Substitutions in a nanobody designed against an actinomycete toxin

The target was a toxin from Actinomycetes, or possibly one domain of it: MEVKDSALKHGVRPEDIRHALVNVIIVHFFDDYRMVVGPARDGSLLEVAVNRSSEVIHAMPVRPKFLRRK

The starting nanobody, numbered sequentially along its chain, was: EVQLVESGGGLVRAGGSLRLSCAASLRYLSSVLWDFGWFRQDPGKEREFVAAIRWDDGSTSYPDSVKGRFTISKDNARNAVYLQMNNLKPEDTAVYYCAVGRVITRDSKVYNYWGQGTQVTVSS

The predicted pose of the binder on its target:
Amino acid sequence: MEVKDSALKHGVRPEDIRHALVNVIIVHFFDDYRMVVGPARDGSLLEVAVNRSSEVIHAMPVRPKFLRRK
Amino acid sequence: EVQLVESGGGLVRAGGSLRLSCAASLRYLSSVLWDFGWFRQDPGKEREFVAAIRWDDGSTSYPDSVKGRFTISKDNARNAVYLQMNNLKPEDTAVYYCAVGRVITRDSKVYNYWGQGTQVTVSS
Repeated sequence: MEVKDSALKHGVRPEDIRHALVNVIIVHFFDDYRMVVGPARDGSLLEVAVNRSSEVIHAMPVRPKFLRRK
Repeated sequence: EVQLVESGGGLVRAGGSLRLSCAASLRYLSSVLWDFGWFRQDPGKEREFVAAIRWDDGSTSYPDSVKGRFTISKDNARNAVYLQMNNLKPEDTAVYYCAVGRVITRDSKVYNYWGQGTQVTVSS
């Protein structure tokens, strides 16, 4: 899993990013990336952005705007 | 209740071509789109990323080792993906697996469902 430095600035560990990507509950589509919502290992929800090159560019505790159902 | 069925493997001489197919049932059983990947594995080693395709826009990704030789494609009507493998080399010998996940990624541990695998053997 390729994780950019920008994705690590909020203190989310790579292991929790992987856990969220395996257990995705919501996907939001944007032109240049996808924002997914999934749990860290402790069950807390993360937002994780993955670009078209399959790099993780952003990860942090989920903001409410990304919890809306599709 | 996702089923992936790979086919098209076999024995081929170096420089030859093969086309792998992967048929999936998940599209008809779910309102959620899934992206497809191809991986390959030698015994005792971790699965190696080979190709991925984003189902919504058809964007593709390849490692340098196969870029220009392998092409992933999709068929929406048949709910299938294909891997065209050209100019095959002995180092391409492996079991090839089709996989689906919620995002395309080079990390095999992120994919949710896997096929049974199909053997590709490239003789010198």

All structures and binding outcomes described here came from computation, not experiment.

The first candidate changed isoleucine 104 to alanine in the binder's CDR3 and ranked far better, becoming the reference against which the next substitution was judged. The starting nanobody could not be placed reliably on the toxin, whereas Ala104 lay lightly against target Val50 and Ser54. The smaller side chain probably let the loop settle against these strand residues.

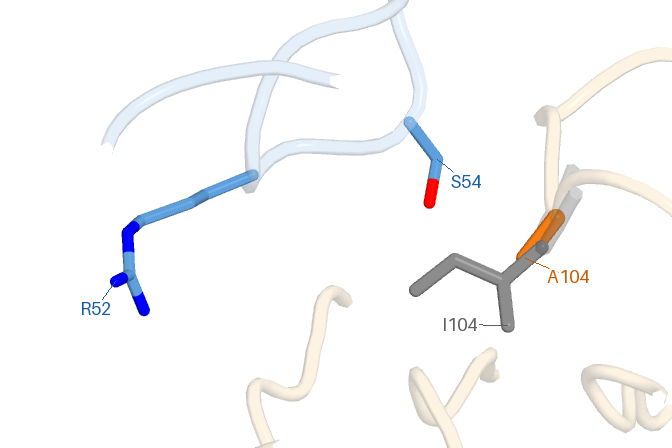
Isoleucine 104 to alanine, with the old side chain gray, the new one orange, and target Arg52 and Ser54 blue. Dashes in these pictures mark polar contacts in a single prediction; some don't hold up in repeat predictions, and the text doesn't count them.

Changing aspartate 35 to histidine in CDR1 greatly reduced predicted binding. Asp35 had formed a salt bridge with target Arg34, which a bulkier, largely neutral histidine could not reproduce, and the modelled complex became uncertain. Aspartate was retained.

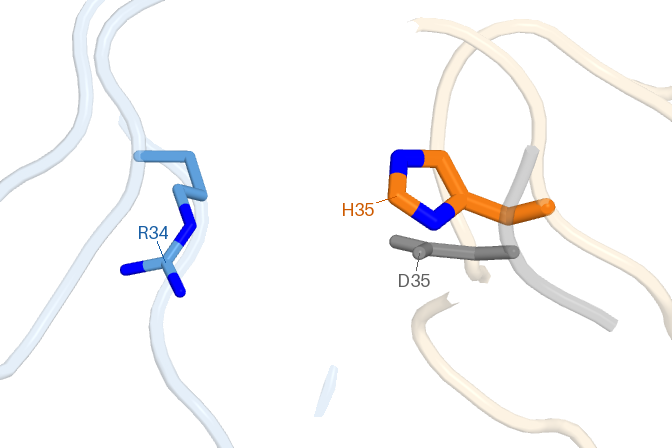
Aspartate 35 to histidine, with target Arg34.

The substitution of asparagine 112 to aspartate in CDR3 also ranked far worse and was dropped. Asn112 had hydrogen-bonded to the backbone of target Val22, while this candidate had no dependable placement. The amide plausibly donated that bond to a carbonyl oxygen, which a charged aspartate could not do.

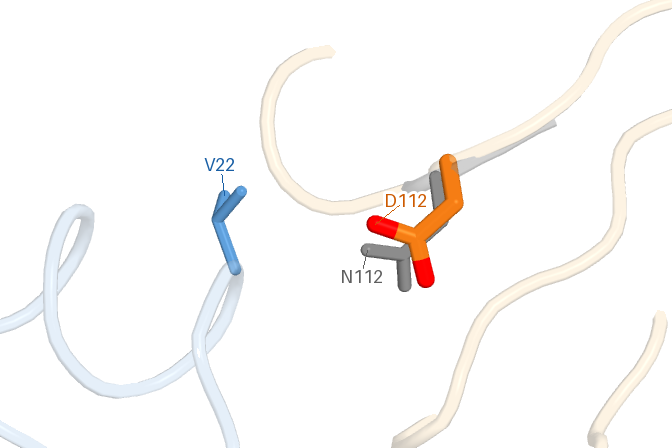
Asparagine 112 to aspartate, with target Val22.

Changing arginine 54 to phenylalanine in CDR2 gave a far better predicted binder and a new reference. Arginine had pressed its positive charge close to target Arg34 and Arg52. Phenylalanine lay against the same residues, presumably keeping the packing without the repulsion. Binder Asp56 gained a salt bridge to target Arg52, binder Ser59 also met that arginine, and binder Val103 exchanged contact with target Val36 for Arg34.

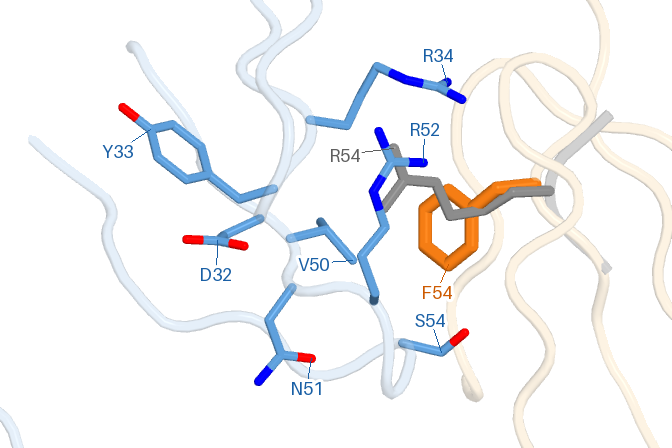
Arginine 54 to phenylalanine, with target residues including Arg34 and Arg52.

With valine 103 changed to isoleucine in CDR3, the nanobody was far less likely to bind, by the model, so valine stayed. Isoleucine kept contact with target Arg34 and Val50 and added Leu21 and Val36. However, target Arg34 lost its bonds to binder Asp35 and Arg102 while pairing with binder Asp57, and binder Ser59 left target Arg52. The extra bulk may have displaced its neighbours.

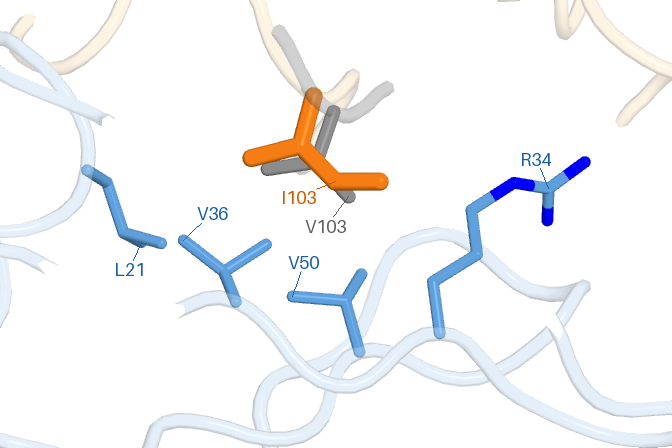
Valine 103 to isoleucine, with target Leu21, Arg34, Val36 and Val50.

Aspartate 107 to glutamate, in CDR3, left predicted binding essentially unchanged and was not adopted. Both acids formed a salt bridge with target Arg18, and glutamate's added contact with target Met1 brought no evident benefit.

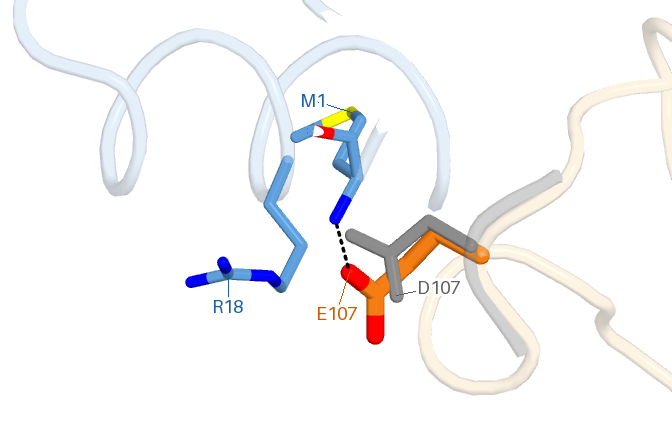
Aspartate 107 to glutamate, with target Met1 and Arg18.

A candidate changing aspartate 107 to methionine ranked better and became the reference. The salt bridge gave way to packing against target Glu2, Val3 and Arg18, although binder Lys109 lost contact with that arginine. A flexible, nonpolar chain apparently suited this patch better than either acid, perhaps because it covered more surface without bringing negative charge near target Glu2.

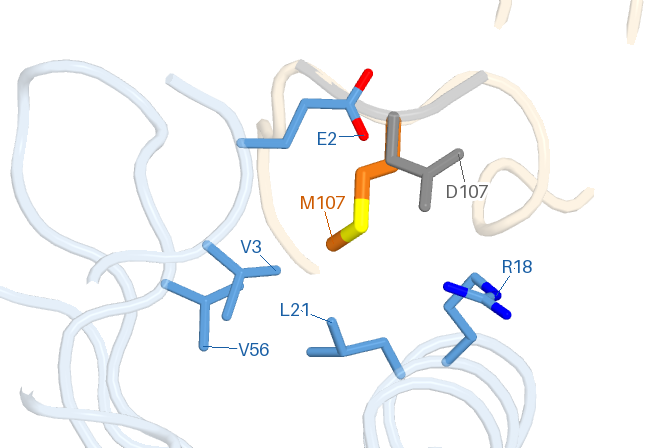
Aspartate 107 to methionine, with target residues including Glu2, Val3 and Arg18.

Leucine 33 to phenylalanine, in CDR1, ranked about the same, and leucine was kept. Either side chain rested against target Phe29, suggesting that this hydrophobic contact gained nothing from an aromatic partner.

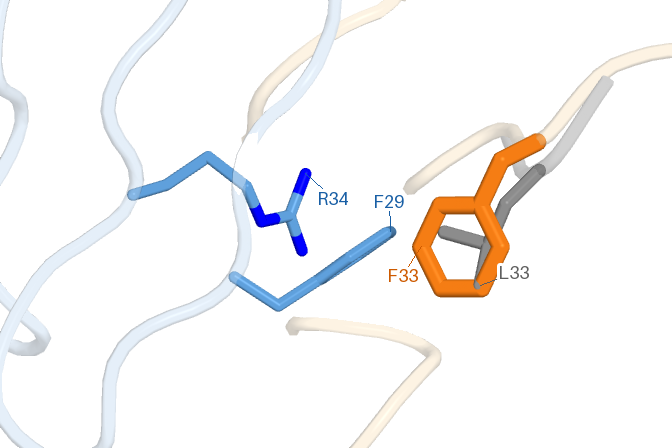
Leucine 33 to phenylalanine, with target Phe29 and Arg34.

Changing aspartate 35 to leucine produced a far poorer predicted binder, which was discarded. Leucine resembled aspartate in shape but had no charge to pair with target Arg34, and no reliable complex emerged.

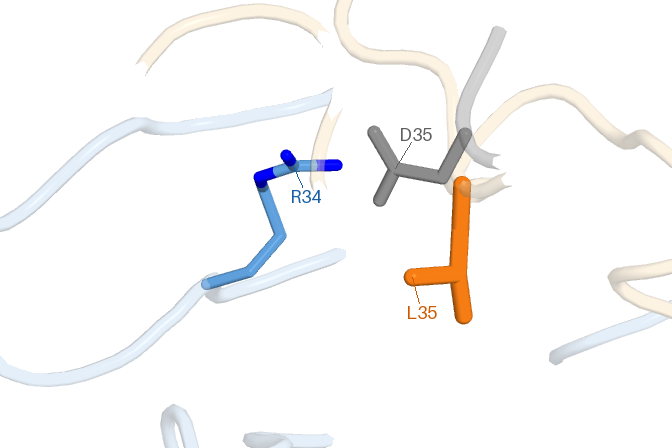
Aspartate 35 to leucine, overlaid on the earlier design's pose, with target Arg34.

When phenylalanine 54 was changed to glutamine, predicted binding was reduced and the reference stood. Glutamine still lay against target Arg34 and Arg52, adding hydrogen bonds to target Arg52, Ser54 and the Asn51 backbone. Among other shifts, binder Arg102 lost its hydrogen bonds to target Val24 and Arg34. The new polar contacts apparently did not repay this rearrangement and the loss of the ring.

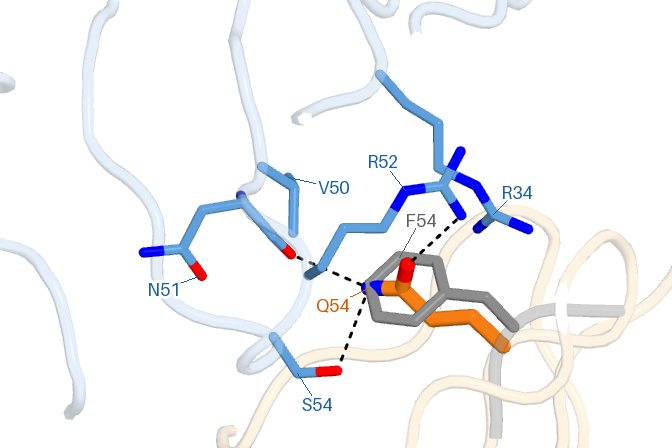
Phenylalanine 54 to glutamine, with target residues including Asn51, Arg52 and Ser54.

Alanine 52 to lysine, in CDR2, ranked far worse and was set aside. Alanine had only grazed target Ser54, and with lysine the nanobody's position became uncertain. A long, positive side chain may have been crowded here or repelled by target Arg52.

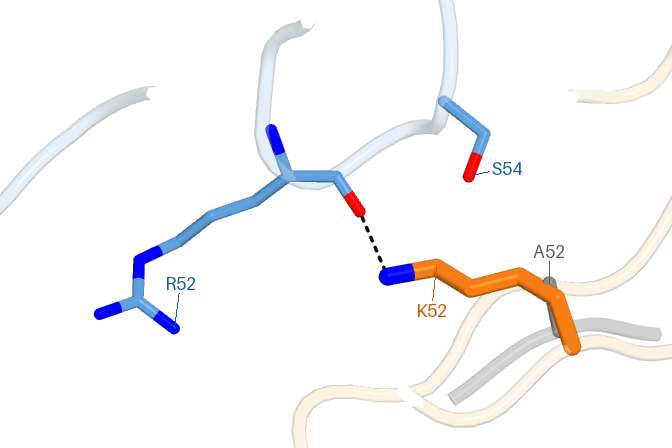
Alanine 52 to lysine, with target Arg52 and Ser54.

Changing serine 59 to tyrosine in CDR2 made little difference to predicted binding, so serine remained. Both contacted target Arg52, which lost its salt bridge to binder Asp56 in this candidate. Target Arg34 exchanged its bonds to binder Asp35 and Arg102 for a salt bridge to binder Asp57. The same exchange had accompanied the large decline with binder Ile103, so it could not by itself explain that result.

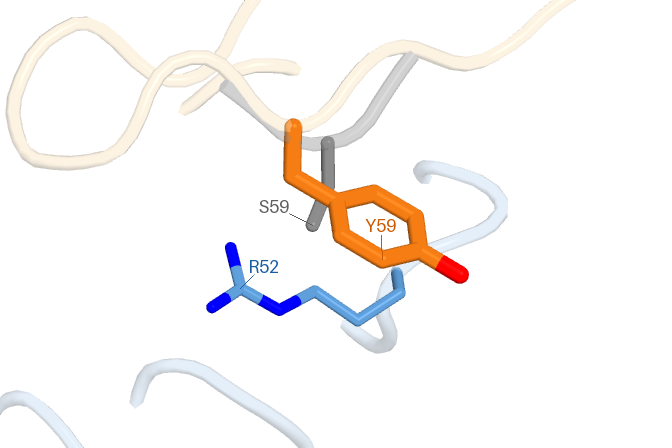
Serine 59 to tyrosine, with target Arg52.

The substitution of aspartate 57 to serine in CDR2 ranked about level with the reference and was not kept. A salt bridge to target Arg52 dwindled to a marginal contact, suggesting that it was dispensable, perhaps because binder Asp56 also paired with that arginine.

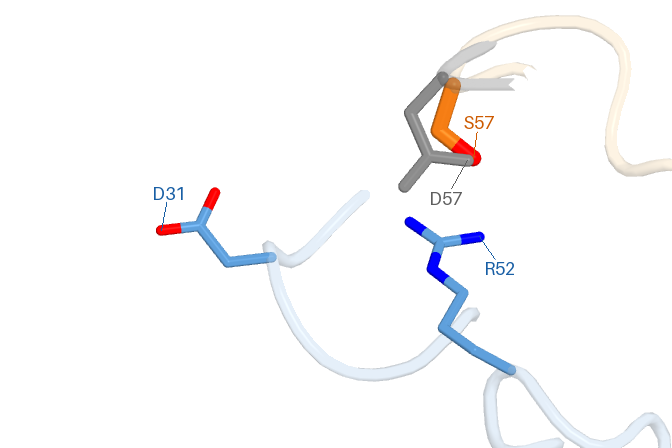
Aspartate 57 to serine, with target Asp31 and Arg52.

Aspartate 35 to serine made the nanobody far less likely to bind, by the model, and was rejected. The salt bridge to target Arg34 vanished, and serine found no lasting partner. Surrounding contacts also shifted, with binder Asp57 taking up that arginine and binder Asp56 losing its bridge to target Arg52. Since even a small residue fared poorly, bulk alone seemed unlikely to explain this position's sensitivity.

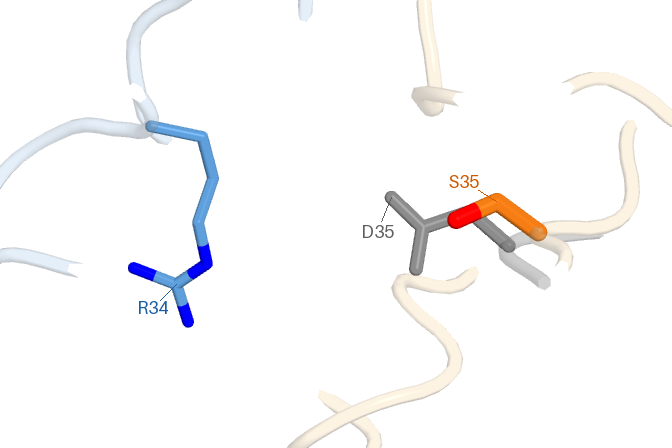
Aspartate 35 to serine, with target Arg34.

With aspartate 57 changed to threonine, predicted binding held steady and the reference was retained. Threonine lay against target Arg52 and hydrogen-bonded to it, apparently an adequate replacement for the salt bridge.

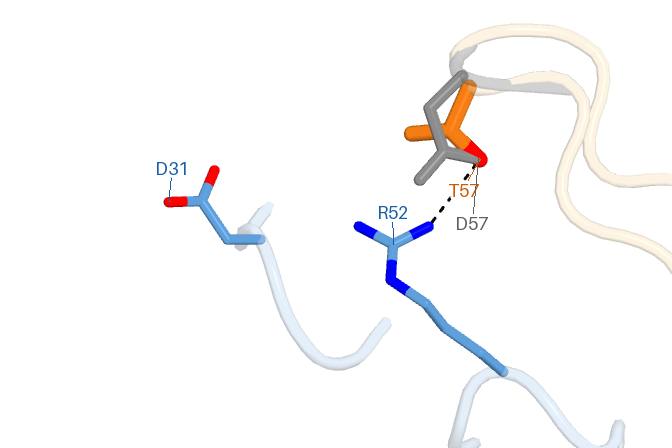
Aspartate 57 to threonine, with target Asp31 and Arg52.

Aspartate 57 to glutamate gave a comparable predicted binder and was not carried forward. The longer acid preserved the salt bridge and added packing against target Arg52, again suggesting that the exact chemistry here mattered little.

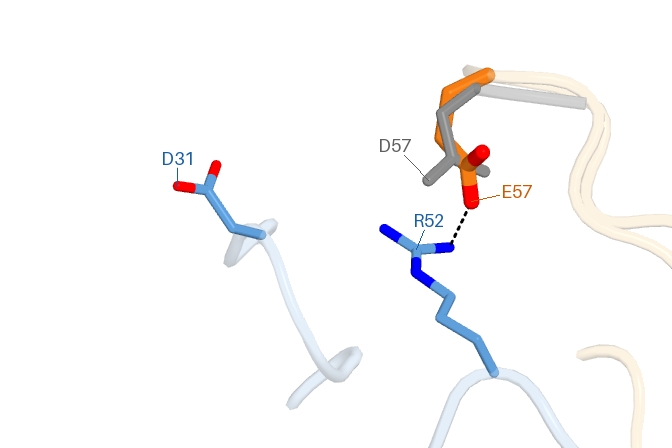
Aspartate 57 to glutamate, with target Asp31 and Arg52.

Changing valine 110 to lysine in CDR3 sharply reduced predicted binding, and valine was kept. It had nestled against Arg18, Leu21 and Val22 on a target helix, whereas the lysine candidate could not be placed with confidence. A positive charge probably suited neither the hydrophobic residues nor the arginine.

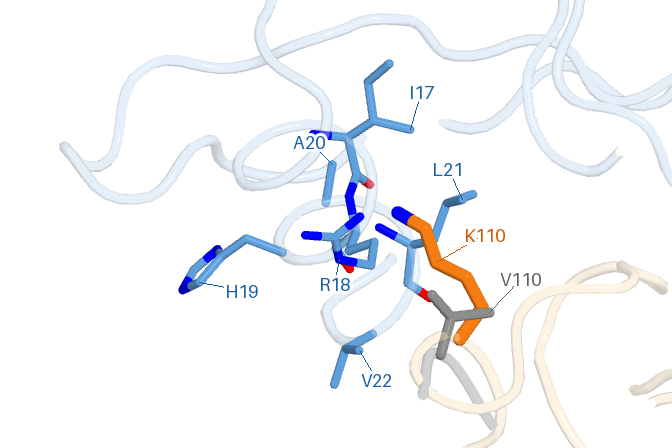
Valine 110 to lysine, overlaid on the earlier design's pose, with target Ile17 through Val22.

A candidate changing phenylalanine 54 to tyrosine ranked far worse and was not adopted. The ring still met target Arg34 and Arg52, and tyrosine hydrogen-bonded to the side chain and backbone of target Ser54. Although other contacts formed, binder Leu33 left target Phe29, binder Ser59 left target Arg52, and the backbone of binder Arg102 lost its bond to target Arg34. As with glutamine, accommodating a polar group may have shifted the interface unfavorably.

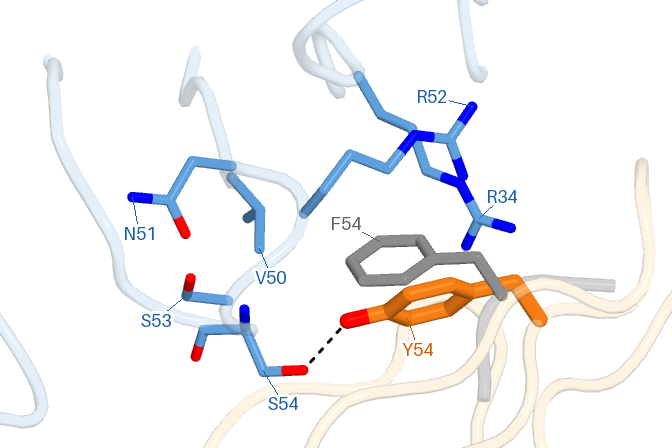
Phenylalanine 54 to tyrosine, with target residues including Arg34, Arg52 and Ser54.

The best design overall combined isoleucine 104 to alanine, arginine 54 to phenylalanine and aspartate 107 to methionine. It ranked far better than the starting nanobody and had a confidently predicted interface.

Its sequence was: EVQLVESGGGLVRAGGSLRLSCAASLRYLSSVLWDFGWFRQDPGKEREFVAAIFWDDGSTSYPDSVKGRFTISKDNARNAVYLQMNNLKPEDTAVYYCAVGRVATRMSKVYNYWGQGTQVTVSS

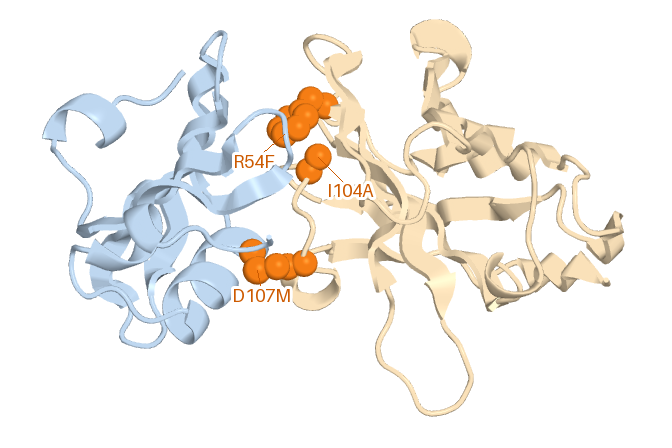
The final complex, with the target pale blue, the binder pale orange and the side chains that differ from the start as orange spheres.

Taken together, the predictions favored a binder that surrounded target Arg34 and Arg52 with acidic side chains and a nonpolar ring, supplied by Asp35, Asp56 and Phe54. In CDR3 they favored compact residues against the target's strands, with valine at 103 and alanine at 104. Toward the target's helix and amino terminus, they preferred hydrophobic side chains at binder positions 107 and 110, and an amide at 112 that could bond to the backbone of target Val22. Binder Arg102 and Arg106 added hydrogen bonds but, like Asp56, were never varied, so their importance remained untested. Binder positions 33, 57 and 59 tolerated the substitutions tried.

The predictions disfavored positive charge at binder positions 52, 54 and 110, extra bulk at 103 and 104, a polar group at 54, an acid at 112, and every replacement tried for Asp35. Additional contacts did not reliably improve predicted binding, particularly when they came at the expense of existing ones.